Scientist: What surface does this antibody Fv cover on its target, an HTH marR-type domain-containing protein?

Target: MSVISDDAAEARARGWRTLAALHARIEDALERALQREHDLSVSEYTVLDALSRQPDGRYLRMNQLSRAVVLSQSATTRLVTRLEQRGLLQRYLCPDDRRGIYTELTDVGRAALERALPTHEAVLADALRQARDEPELAPLVGVLGVR

Starting design: VH: QVQLQESGPGLVKPSETLSLTCTVSGGSIDSDINYLGWIRQPPGKGLEWIGSIFDLDFTFYNPSLKSRVTISVDTSKNQFSLKMNSMTAADTAVYYCARREAPIRRRNPQSGSNYFDYWGQGTLVTVSS VL: QSALTQPPSVSGAPGQRVAISCTGSSAKKGSVIVFHWYQQLPRTAPKLLIYGNNKRPSGVPDRFSGSQSGTSASLVITGLQPEDEADYFCQSFDSRSDAIVFGTGTKVTVL

Co-folded model of the target and the binder:
């Protein structure tokens, strides 16, 4: 086994640690700002945002939501149930889809997302700008297309 | 037409456990989306939420009661139950079970909700000291 | 436990307008709060009257209306009728405690 193979494994591990660090920093900044300004967690915001991006009515099946928030289905259901209790989204049954369970934004949920969107955009942009000033993070920020 | 009926003892001794059952008719409680709850009302006073169970699996309890409350479901009997430990005179109230039906074929969203659109008649539980 | 504050009573003559306020004791900045309303006639279970701030279930007359502003809600009854004499409760969800919260209740008296 050549030294090049061991160096490649270390490079991948460093790349992963760098990505994980940037992600954690961004998530922490978003969580603090969204909670402080809008009473939303990042996961809650992500659910609302995923629903808002749907072309025909701002709804998704539960397994699509689980993928969007990168959580188990049980954890996603708990998150959706809490948002439903807050009145920001609603689950419903659609007979046309063999009794499929769908989640949709309410009017109140859409309004909450619209108010939170500028905060999310500003915080993300600021966090990426600060990360660009760090040599180990700057290449990754460049890949994300931030100016 | 969904109907709910509470059943259980009307009198409980202090420190004992209250056990109430809600029987649902006119609709199955074994559904993909299911919202069941218990609410109480002391005589002459307001409503207090005790707890809810969602989708037969996820329970939420009033924080002030959480340590002594359990909600369970028996789908084979189309029933759900409330168990409340360590009863005191302050727990004397009318106890209601309640349910929300899931919307069907709703394309345009309405403001969503944690409301209850079906209520039992209520059962008075007295805790005698 | 936290409660939503309502006036203990309001009154009006038949045909008049009454309004019932529902106010949270505290809320986080930027919270969006959805309110529901229940009517409870004497010796009966509550019945849903308004949901999602301003929606009426089938069978509820259009003289009942709801609105929300900030952390407060209002139920308005226009054209007050003798059968509207009841207790009225608001309800919301408190995201800090993950709890359903009812208002303190308002008795409406028709004079």
């Amino acid at each position: 086994m050549s030294v090049i193979s061991d160096d490649a494994a270390e490079a991948r591990a460093r790349g992963w640690r760098t990505l994980a660090a940037l992600h954690a920093r961004i998530e922490d900044a978003l969580e603090r700002a969204l909670q402080r300004e809008h009473d939303l967690s990042v996961s809650e915001y992500t659910v609302l945002d995923a629903l808002s991006r749907q072309p025909d009515g701002r709804y998704l099946r539960m397994n699509q939501l689980s993928r969007a928030v990168v959580l188990s289905q049980s954890a996603t259901t708990r998150l959706v149930t809490r948002l439903e209790q807050r009145g920001l989204l609603q689950r419903y049954l659609c007979p046309d889809d063999r009794r499929g369970i769908y989640t949709e934004l309410t009017d109140v949920g859409r309004a909450a997302l619209e108010r939170a969107l500028p905060t999310h955009e500003a915080v993300l942009a600021d966090a990426l700008r600060q990360a660009r000033d760090e040599p180990e993070l700057a290449p990754l920020v460049g890949v994300l297309g931030v100016r | 037409q969904v109907q709910l009926q509470e059943s259980g003892p009307g009198l409980v001794k202090p420190s004992e456990t209250l056990s109430l059952t809600c029987t649902v008719s006119g609709g199955s409680i074994d559904s993909d989306i299911n919202y069941l709850g218990w609410i109480r009302q002391p005589p002459g006073k307001g409503l207090e939420w005790i707890g809810s169970i969602f989708d037969l699996d996820f329970t939420f309890y009033n924080p002030s009661l959480k340590s002594r409350v359990t909600i369970s479901v028996d789908t084979s009997k189309n029933q759900f139950s409330l168990k409340m430990n360590s009863m005191t005179a302050a727990d004397t109230a009318v106890y209601y079970c309640a349910r929300r039906e899931a919307p069907i074929r709703r394309r345009n969203p309405q403001s969503g909700s944690n409301y209850f659109d079906y209520w039992g008649q209520g059962t008075l539980v007295t805790v005698s000291s | 436990q936290s409660a939503l504050t309502q006036p203990p009573s309001v009154s009006g003559a038949p045909g008049q307008r009454v309004a019932i306020s529902c106010t949270g004791s505290s809320a986080k900045k930027g919270s969006v709060i959805v309110f529901h309303w229940y009517q409870q006639l004497p010796r009966t279970a509550p019945k849903l009257l308004i949901y999602g701030n301003n929606k009426r279930p089938s069978g509820v007359p259009d003289r009942f209306s709801g609105s929300q502003s900030g952390t407060s809600a209002s139920l308005v009854i226009t054209g007050l009728q003798p059968e509207d004499e009841a207790d009225y409760f608001c309800q919301s969800f408190d995201s800090r405690s993950d709890a359903i919260v009812f208002g303190t209740g308002t008795k409406v008296t028709v004079l």

Colleague: It covers a helix running through Arg78, Glu84 and Arg86, the strand containing Arg91 to Leu93, and a patch around Asp39, Leu88 and Val108. Binder residues carry HC or LC for the heavy or light chain, numbered sequentially along each, and unprefixed residues are the target's. All structures and binding changes here are computational predictions, not observations.

Scientist: What happens with HC Ile33→Gln + LC Lys29→His + LC Phe93→Tyr?

Colleague: That mutant comes out far behind in the prediction. Originally, HC Ile33 rests against the strand and Ile101, LC Lys29 forms a salt bridge with Glu37, and LC Phe93 lies against Gln85 and Arg86. Making nonpolar contacts more polar while weakening a charge pair may be costly, but there is no reliable model of the new complex.

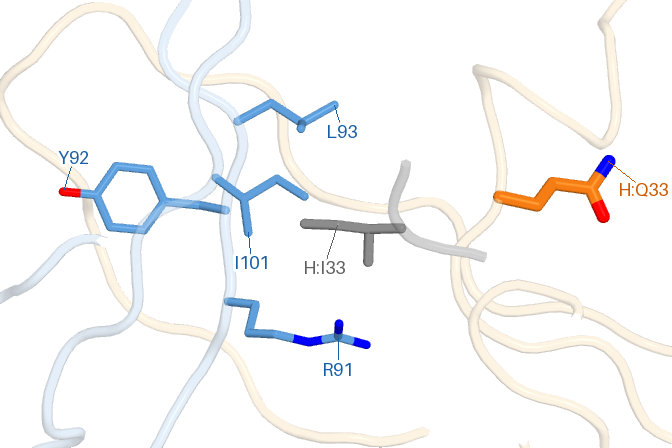
HC Ile33→Gln overlaid on the earlier pose near Arg91, Tyr92, Leu93 and Ile101, with the old side chain gray, the new one orange and target residues blue. Only one of the repeated predictions is pictured each time, with dashes for its possible hydrogen bonds; the discussion ignores those that don't recur across predictions.

Scientist: And HC Gly112→Arg + LC Ser31→Asp + LC Val34→Leu?

Colleague: It is predicted to bind far worse, and its placement is uncertain. LC Ser31 donates or accepts a hydrogen bond at Asp39, where another carboxylate could be repelled. The larger side chains may also crowd Gly87, which both HC Gly112 and LC Val34 approach.

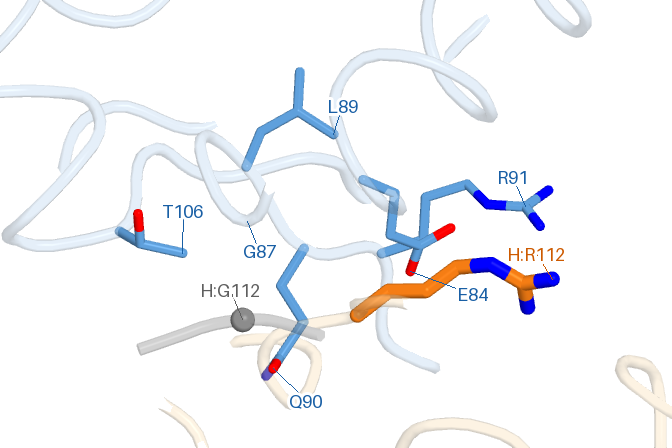
HC Gly112→Arg overlaid on the earlier pose near Glu84, Gly87 and Gln90.

Scientist: How about HC Phe58→Leu + HC Ile104→Val + HC Gln110→Ser?

Colleague: The modelled interaction gets stronger, making this the running best. HC Leu58 touches Arg78 and Thr81, where the ring touched Thr77 and Arg78, and HC Phe60 gains contact with Arg82. HC Val104 still meets Pro95, while HC Ser110 stays peripheral. A closer fit along the helix is plausible, though no substitution is tested alone.

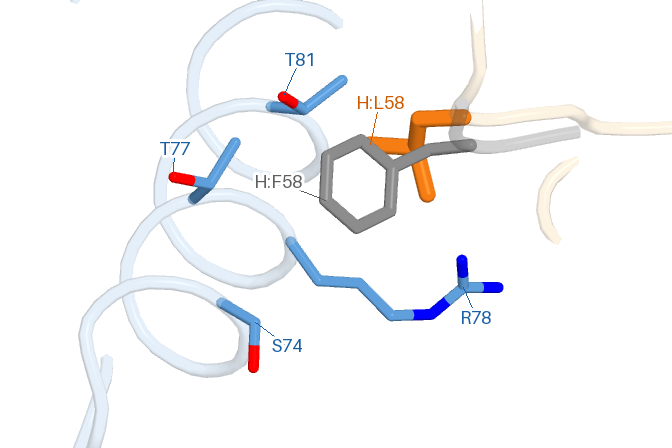
HC Phe58→Leu beside Thr77, Arg78 and Thr81.

Scientist: From there, what does HC Asp55→Gly + LC Phe93→Asp do?

Colleague: It falls far behind in the prediction, with no dependable binding arrangement. Glycine cannot keep HC Asp55's salt bridge to Arg91, and aspartate lacks the broad face that LC Phe93 offers Gln85 and Arg86.

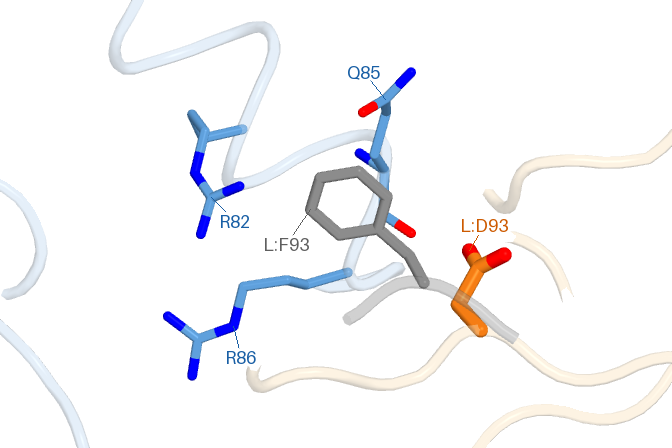
LC Phe93→Asp beside Arg82, Gln85 and Arg86.

Scientist: What about HC Asp55→Gly + HC Phe60→Asp + LC Asp98→Asn?

Colleague: Predicted binding is about level, so the running best stays. The Arg91 salt bridge goes, as does LC Asp98's bridge to Arg82. HC Asp60 replaces the ring's helix contacts with its own bridge to Arg82 and a hydrogen bond to Gln85, which may compensate. Since HC Asp55→Gly is tolerated here, LC Phe93→Asp looks the likelier problem in the previous mutant.

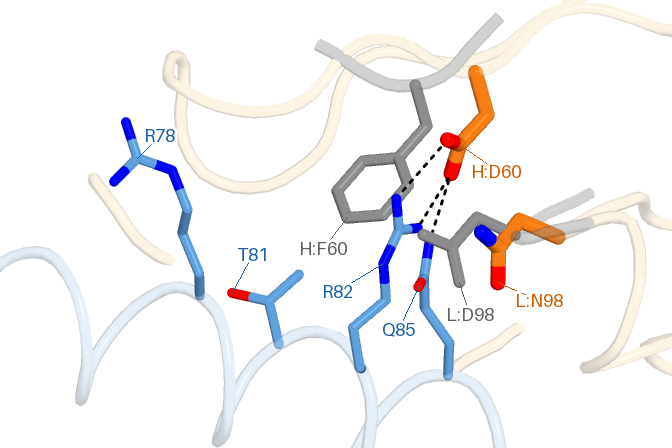
HC Phe60→Asp + LC Asp98→Asn near Arg78, Thr81, Arg82 and Gln85.

Scientist: And HC Arg100→Gln + HC Arg107→Pro + HC Asn114→Ser?

Colleague: The modelled interaction gets much weaker, and the new contacts are unresolved. Neutral glutamine cannot reproduce HC Arg100's salt bridge with Glu84. HC Arg107 has no lasting target contact, but proline could reshape its loop, and serine shortens the side chain with which HC Asn114 meets Gln85. Their effects cannot be separated here.

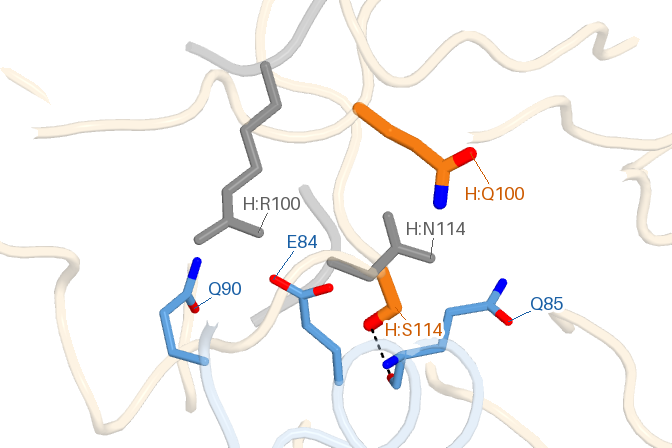
HC Asn114→Ser + HC Arg100→Gln near Glu84, Gln85 and Gln90.

Scientist: How does HC Asp32→Glu + HC Tyr35→Asp + LC Ser31→Tyr fare?

Colleague: Far worse in the prediction, with no trustworthy pose. HC Tyr35 hydrogen-bonds to Glu84, so aspartate would replace a partner with a like charge. Tyrosine may be too large for LC Ser31's place beside Asp39, and lengthening HC Asp32 could disturb its contact with Ile101.

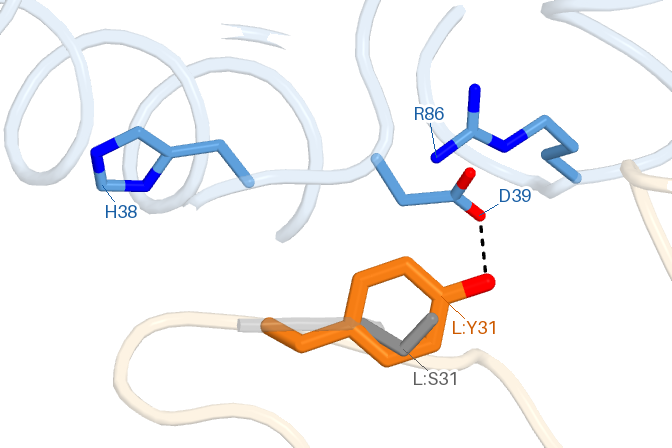
LC Ser31→Tyr beside His38, Asp39 and Arg86.

Scientist: What of HC Asp55→Trp + LC Ser95→Tyr?

Colleague: It is predicted to bind much worse and cannot be placed reliably. HC Asp55 pairs with Arg91, while LC Ser95 sits against Arg86 and bonds to Arg82 through its backbone. Large aromatic rings may not fit these polar sites.

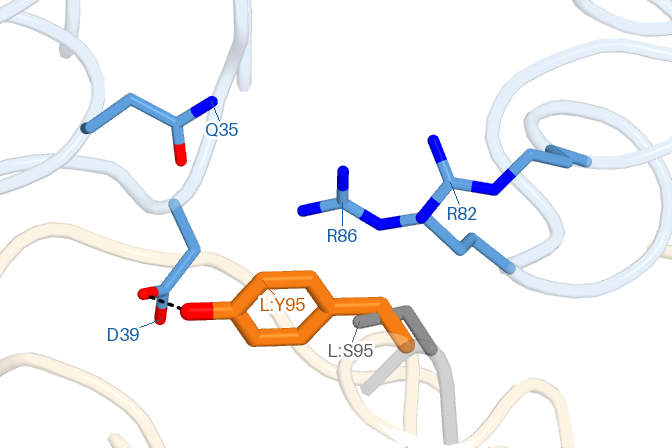
LC Ser95→Tyr near Gln35, Asp39, Arg82 and Arg86.

Scientist: And HC Arg105→Gly + LC Val32→Ile?

Colleague: This comes out ahead in the prediction and becomes the running best. HC Gly105 keeps the backbone hydrogen bond to Leu93, which needs no side chain. LC Val32 touched Val108 and Ala112, whereas isoleucine meets Asp39, Leu40, Leu88 and Ala112 and adds a backbone bond to Asp39. Its extra carbon may fill this largely nonpolar patch better. Elsewhere, HC Ser113 gains a backbone bond with Glu84 and some Gln90 contacts go, so the credit belongs to the pair.

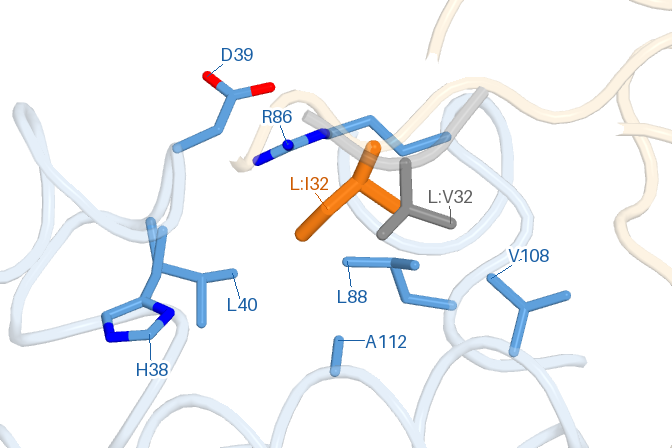
LC Val32→Ile among Asp39, Leu40, Leu88, Val108 and Ala112.

Scientist: What does LC Phe93→His + LC Ser95→Gln give?

Colleague: A weaker modelled interaction. LC His93 adds a hydrogen bond to Gln85 and LC Gln95 adds one to Arg86, but the backbone bond to Arg82 disappears, along with HC Leu58's contact with Arg78. Polar groups must shed water to pair up, and the new bonds may not repay that cost.

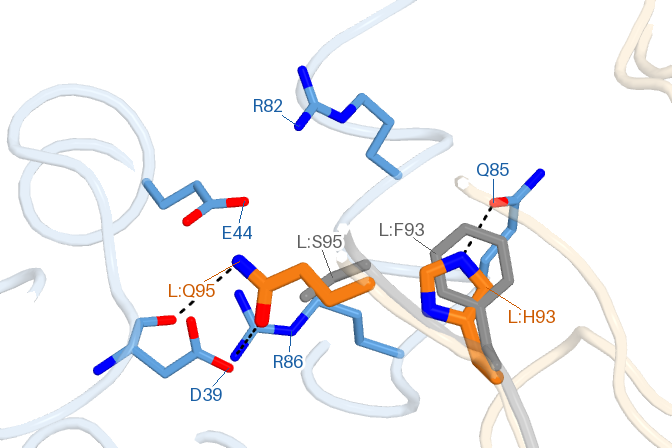
LC Ser95→Gln + LC Phe93→His near Arg82, Gln85 and Arg86.

Scientist: How about HC Ile33→Gln + HC Pro103→Ile + HC Ser113→His?

Colleague: The prediction puts it behind. HC Gln33 gains a hydrogen bond to Arg91 but leaves Tyr92, while HC Ile103 preserves proline's contacts. HC His113 trades the backbone bond with Glu84 for a bond to Gln90, and HC Tyr35 no longer rests against Glu84. A looser fit at Glu84 and the strand may outweigh the additions.

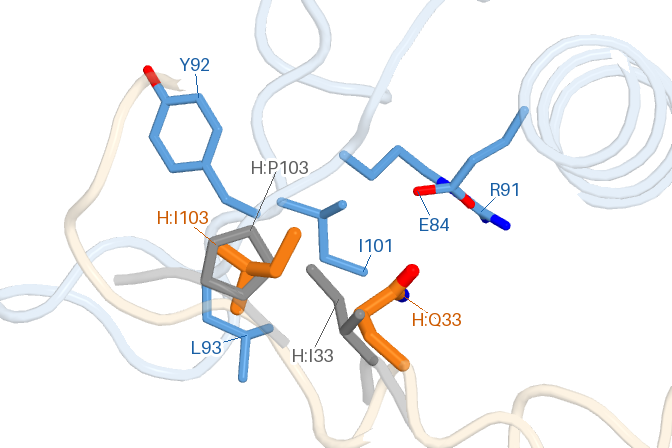
HC Ile33→Gln + HC Pro103→Ile beside Arg91, Tyr92, Leu93 and Ile101.

Scientist: And HC Tyr35→Asp + HC Gly112→Leu?

Colleague: That mutant is predicted to bind worse. HC Asp35 loses tyrosine's hold on Glu84 and only grazes Gln85. HC Leu112 makes little contact despite its bulk, and neighbouring HC Ser113 loses its bond with Glu84. New contacts elsewhere, with Leu93 and Arg115, apparently fail to compensate.

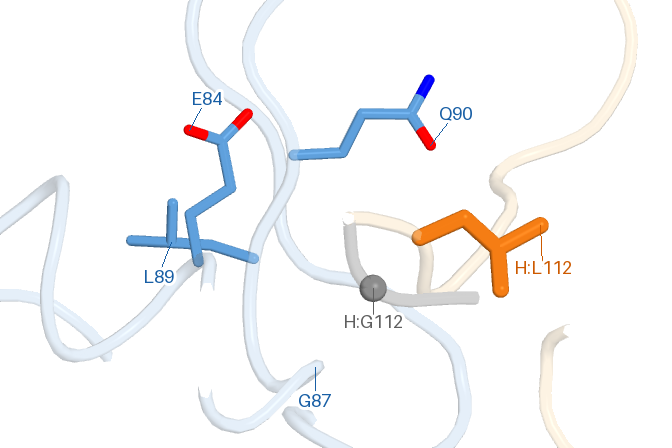
HC Gly112→Leu near Glu84, Gly87, Leu89 and Gln90.

Scientist: What happens with HC Gly112→Lys + LC Ile32→Leu + LC Phe93→Arg?

Colleague: The modelled interaction gets far weaker, leaving no credible structure to inspect. Arginine in place of LC Phe93 could be repelled by Arg86, lysine may crowd the loop, and leucine's different branching may fit Leu40 and Leu88 less well.

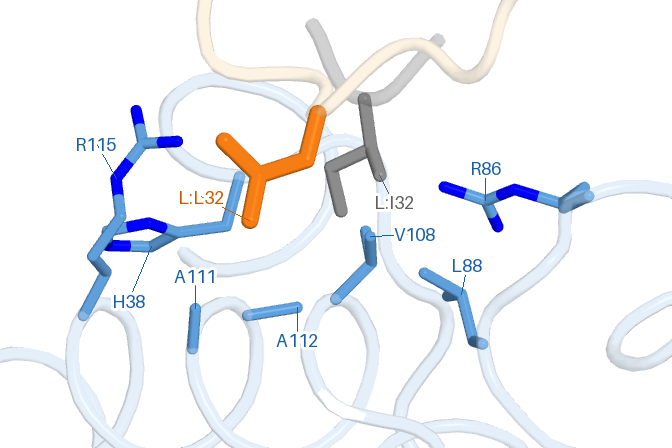
LC Ile32→Leu near His38, Leu88, Val108 and Ala112.

Scientist: And HC Tyr35→Trp + LC Phe93→Met?

Colleague: It comes out far behind in the prediction. LC Met93 still meets Gln85 and Arg86, but HC Trp35 lies against Gln85 instead of bonding to Glu84. HC Ser113 also loses its Glu84 bond, and HC Phe54 shifts from Gln85 to Arg91. This suggests that a larger ring cannot stand in for tyrosine and its hydroxyl, although methionine may contribute too.

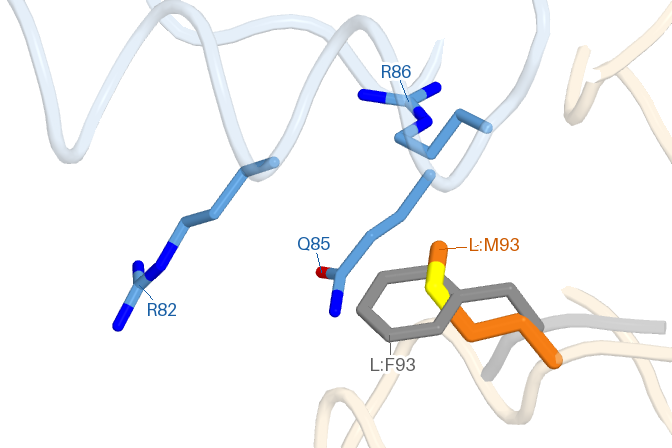
LC Phe93→Met beside Arg82, Gln85 and Arg86.

Scientist: What about HC Ser110→Gly + HC Ser113→Gly + HC Asn114→Ser?

Colleague: It is predicted to bind better and is carried forward as the running best. HC Gly113 keeps the backbone bond with Glu84, and HC Ser114 keeps the bond to Gln85's backbone. HC Gly110 remains marginal, while HC Ser111 gains a backbone bond to Gln90. Smaller residues may let this loop settle against the helix end. HC Asn114→Ser also appeared in a mutant that fell far behind, so a combination's result need not apply to each member.

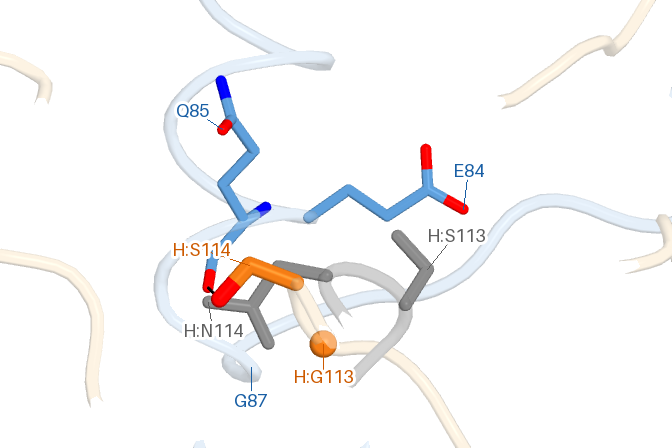
HC Ser113→Gly + HC Asn114→Ser beside Glu84, Gln85 and Gly87.

Scientist: How does HC Asp55→Thr + HC Gly113→Leu + HC Ser114→Leu compare?

Colleague: Its modelled interaction is much weaker. HC Thr55 loses the Arg91 salt bridge. Both leucines touch Gln85, but Glu84 loses its backbone bond to the loop, its bridge with HC Arg100 and its packing with HC Tyr35. LC Ile32's bond to Asp39 goes too, suggesting that the added bulk shifts the binder.

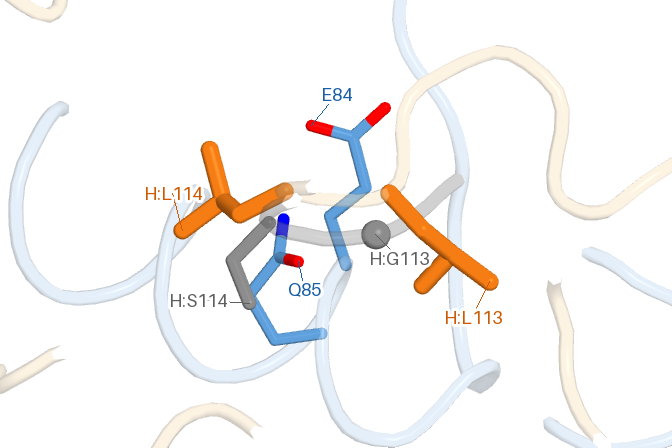
HC Ser114→Leu + HC Gly113→Leu near Glu84 and Gln85, with the old binder overlaid on the new pose.

Scientist: And HC Ser31→Tyr + LC Val34→Ser + LC Ile100→Glu?

Colleague: It comes out behind in the prediction. HC Tyr31 gains contact with Leu93 and a hydrogen bond to Arg98, while LC Glu100, like isoleucine, only skims Gln85. However, LC Ser34 loses valine's contact with Val108, and LC Ile32 loses Leu40, Leu88 and its Asp39 bond. Loosening that nonpolar patch probably costs more than the tyrosine adds.

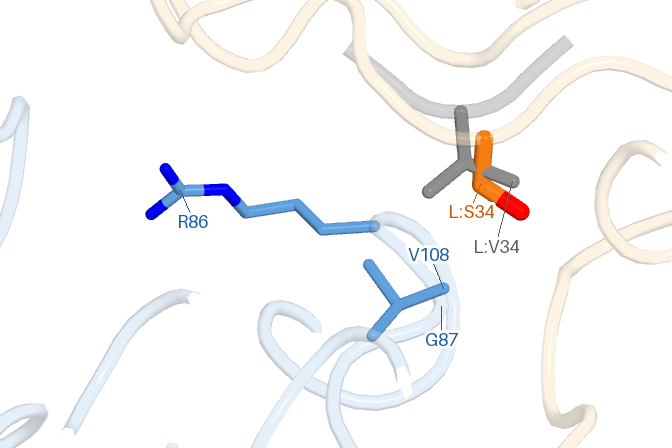
LC Val34→Ser near Arg86, Gly87 and Val108.

Scientist: Which design is best overall?

Colleague: The one carrying HC Phe58→Leu + HC Ile104→Val + HC Arg105→Gly + HC Gln110→Gly + HC Ser113→Gly + HC Asn114→Ser + LC Val32→Ile. It is predicted to bind far better than the start, and its interface is modelled with confidence.

Final design: VH: QVQLQESGPGLVKPSETLSLTCTVSGGSIDSDINYLGWIRQPPGKGLEWIGSIFDLDLTFYNPSLKSRVTISVDTSKNQFSLKMNSMTAADTAVYYCARREAPVGRRNPGSGGSYFDYWGQGTLVTVSS VL: QSALTQPPSVSGAPGQRVAISCTGSSAKKGSIIVFHWYQQLPRTAPKLLIYGNNKRPSGVPDRFSGSQSGTSASLVITGLQPEDEADYFCQSFDSRSDAIVFGTGTKVTVL

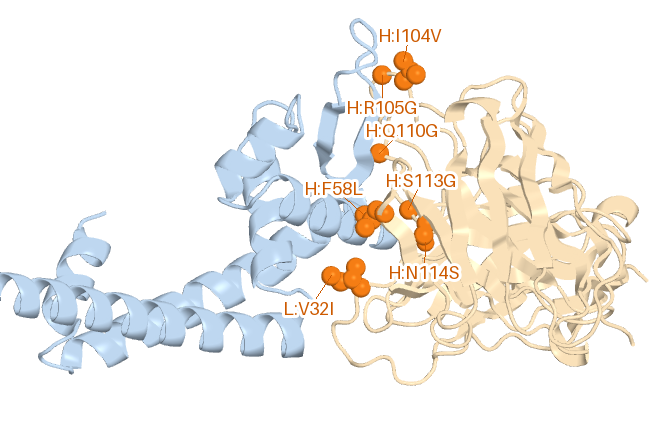
The whole final complex, with the target pale blue, the binder pale orange and side chains that differ from the start as orange spheres.

Scientist: So what does this target want from a binder?

Colleague: The predictions favor holding Glu84 with HC Tyr35's hydroxyl, HC Arg100's positive charge and the backbone of HC Gly113, with small residues from HC Gly110 to HC Ser114. Along the helix they favor nonpolar faces from HC Phe54, HC Leu58, HC Phe60 and LC Phe93. The strand takes HC Ile33's hydrophobic side chain and backbone bonds from HC Pro103 and HC Gly105, while the patch around Leu88 and Val108 suits the branched LC Ile32 and LC Val34. HC Asp55 and LC Asp98 supply acidic partners for Arg91 and Arg82, though another charge arrangement comes out level.

Because substitutions come in groups, these preferences are inferences. The predictions argue against replacing HC Tyr35 or LC Phe93, adding bulk at HC Gly112, HC Gly113 or LC Ser95, placing acids beside Asp39 or Glu84, and gaining side-chain hydrogen bonds at the expense of existing packing and backbone bonds.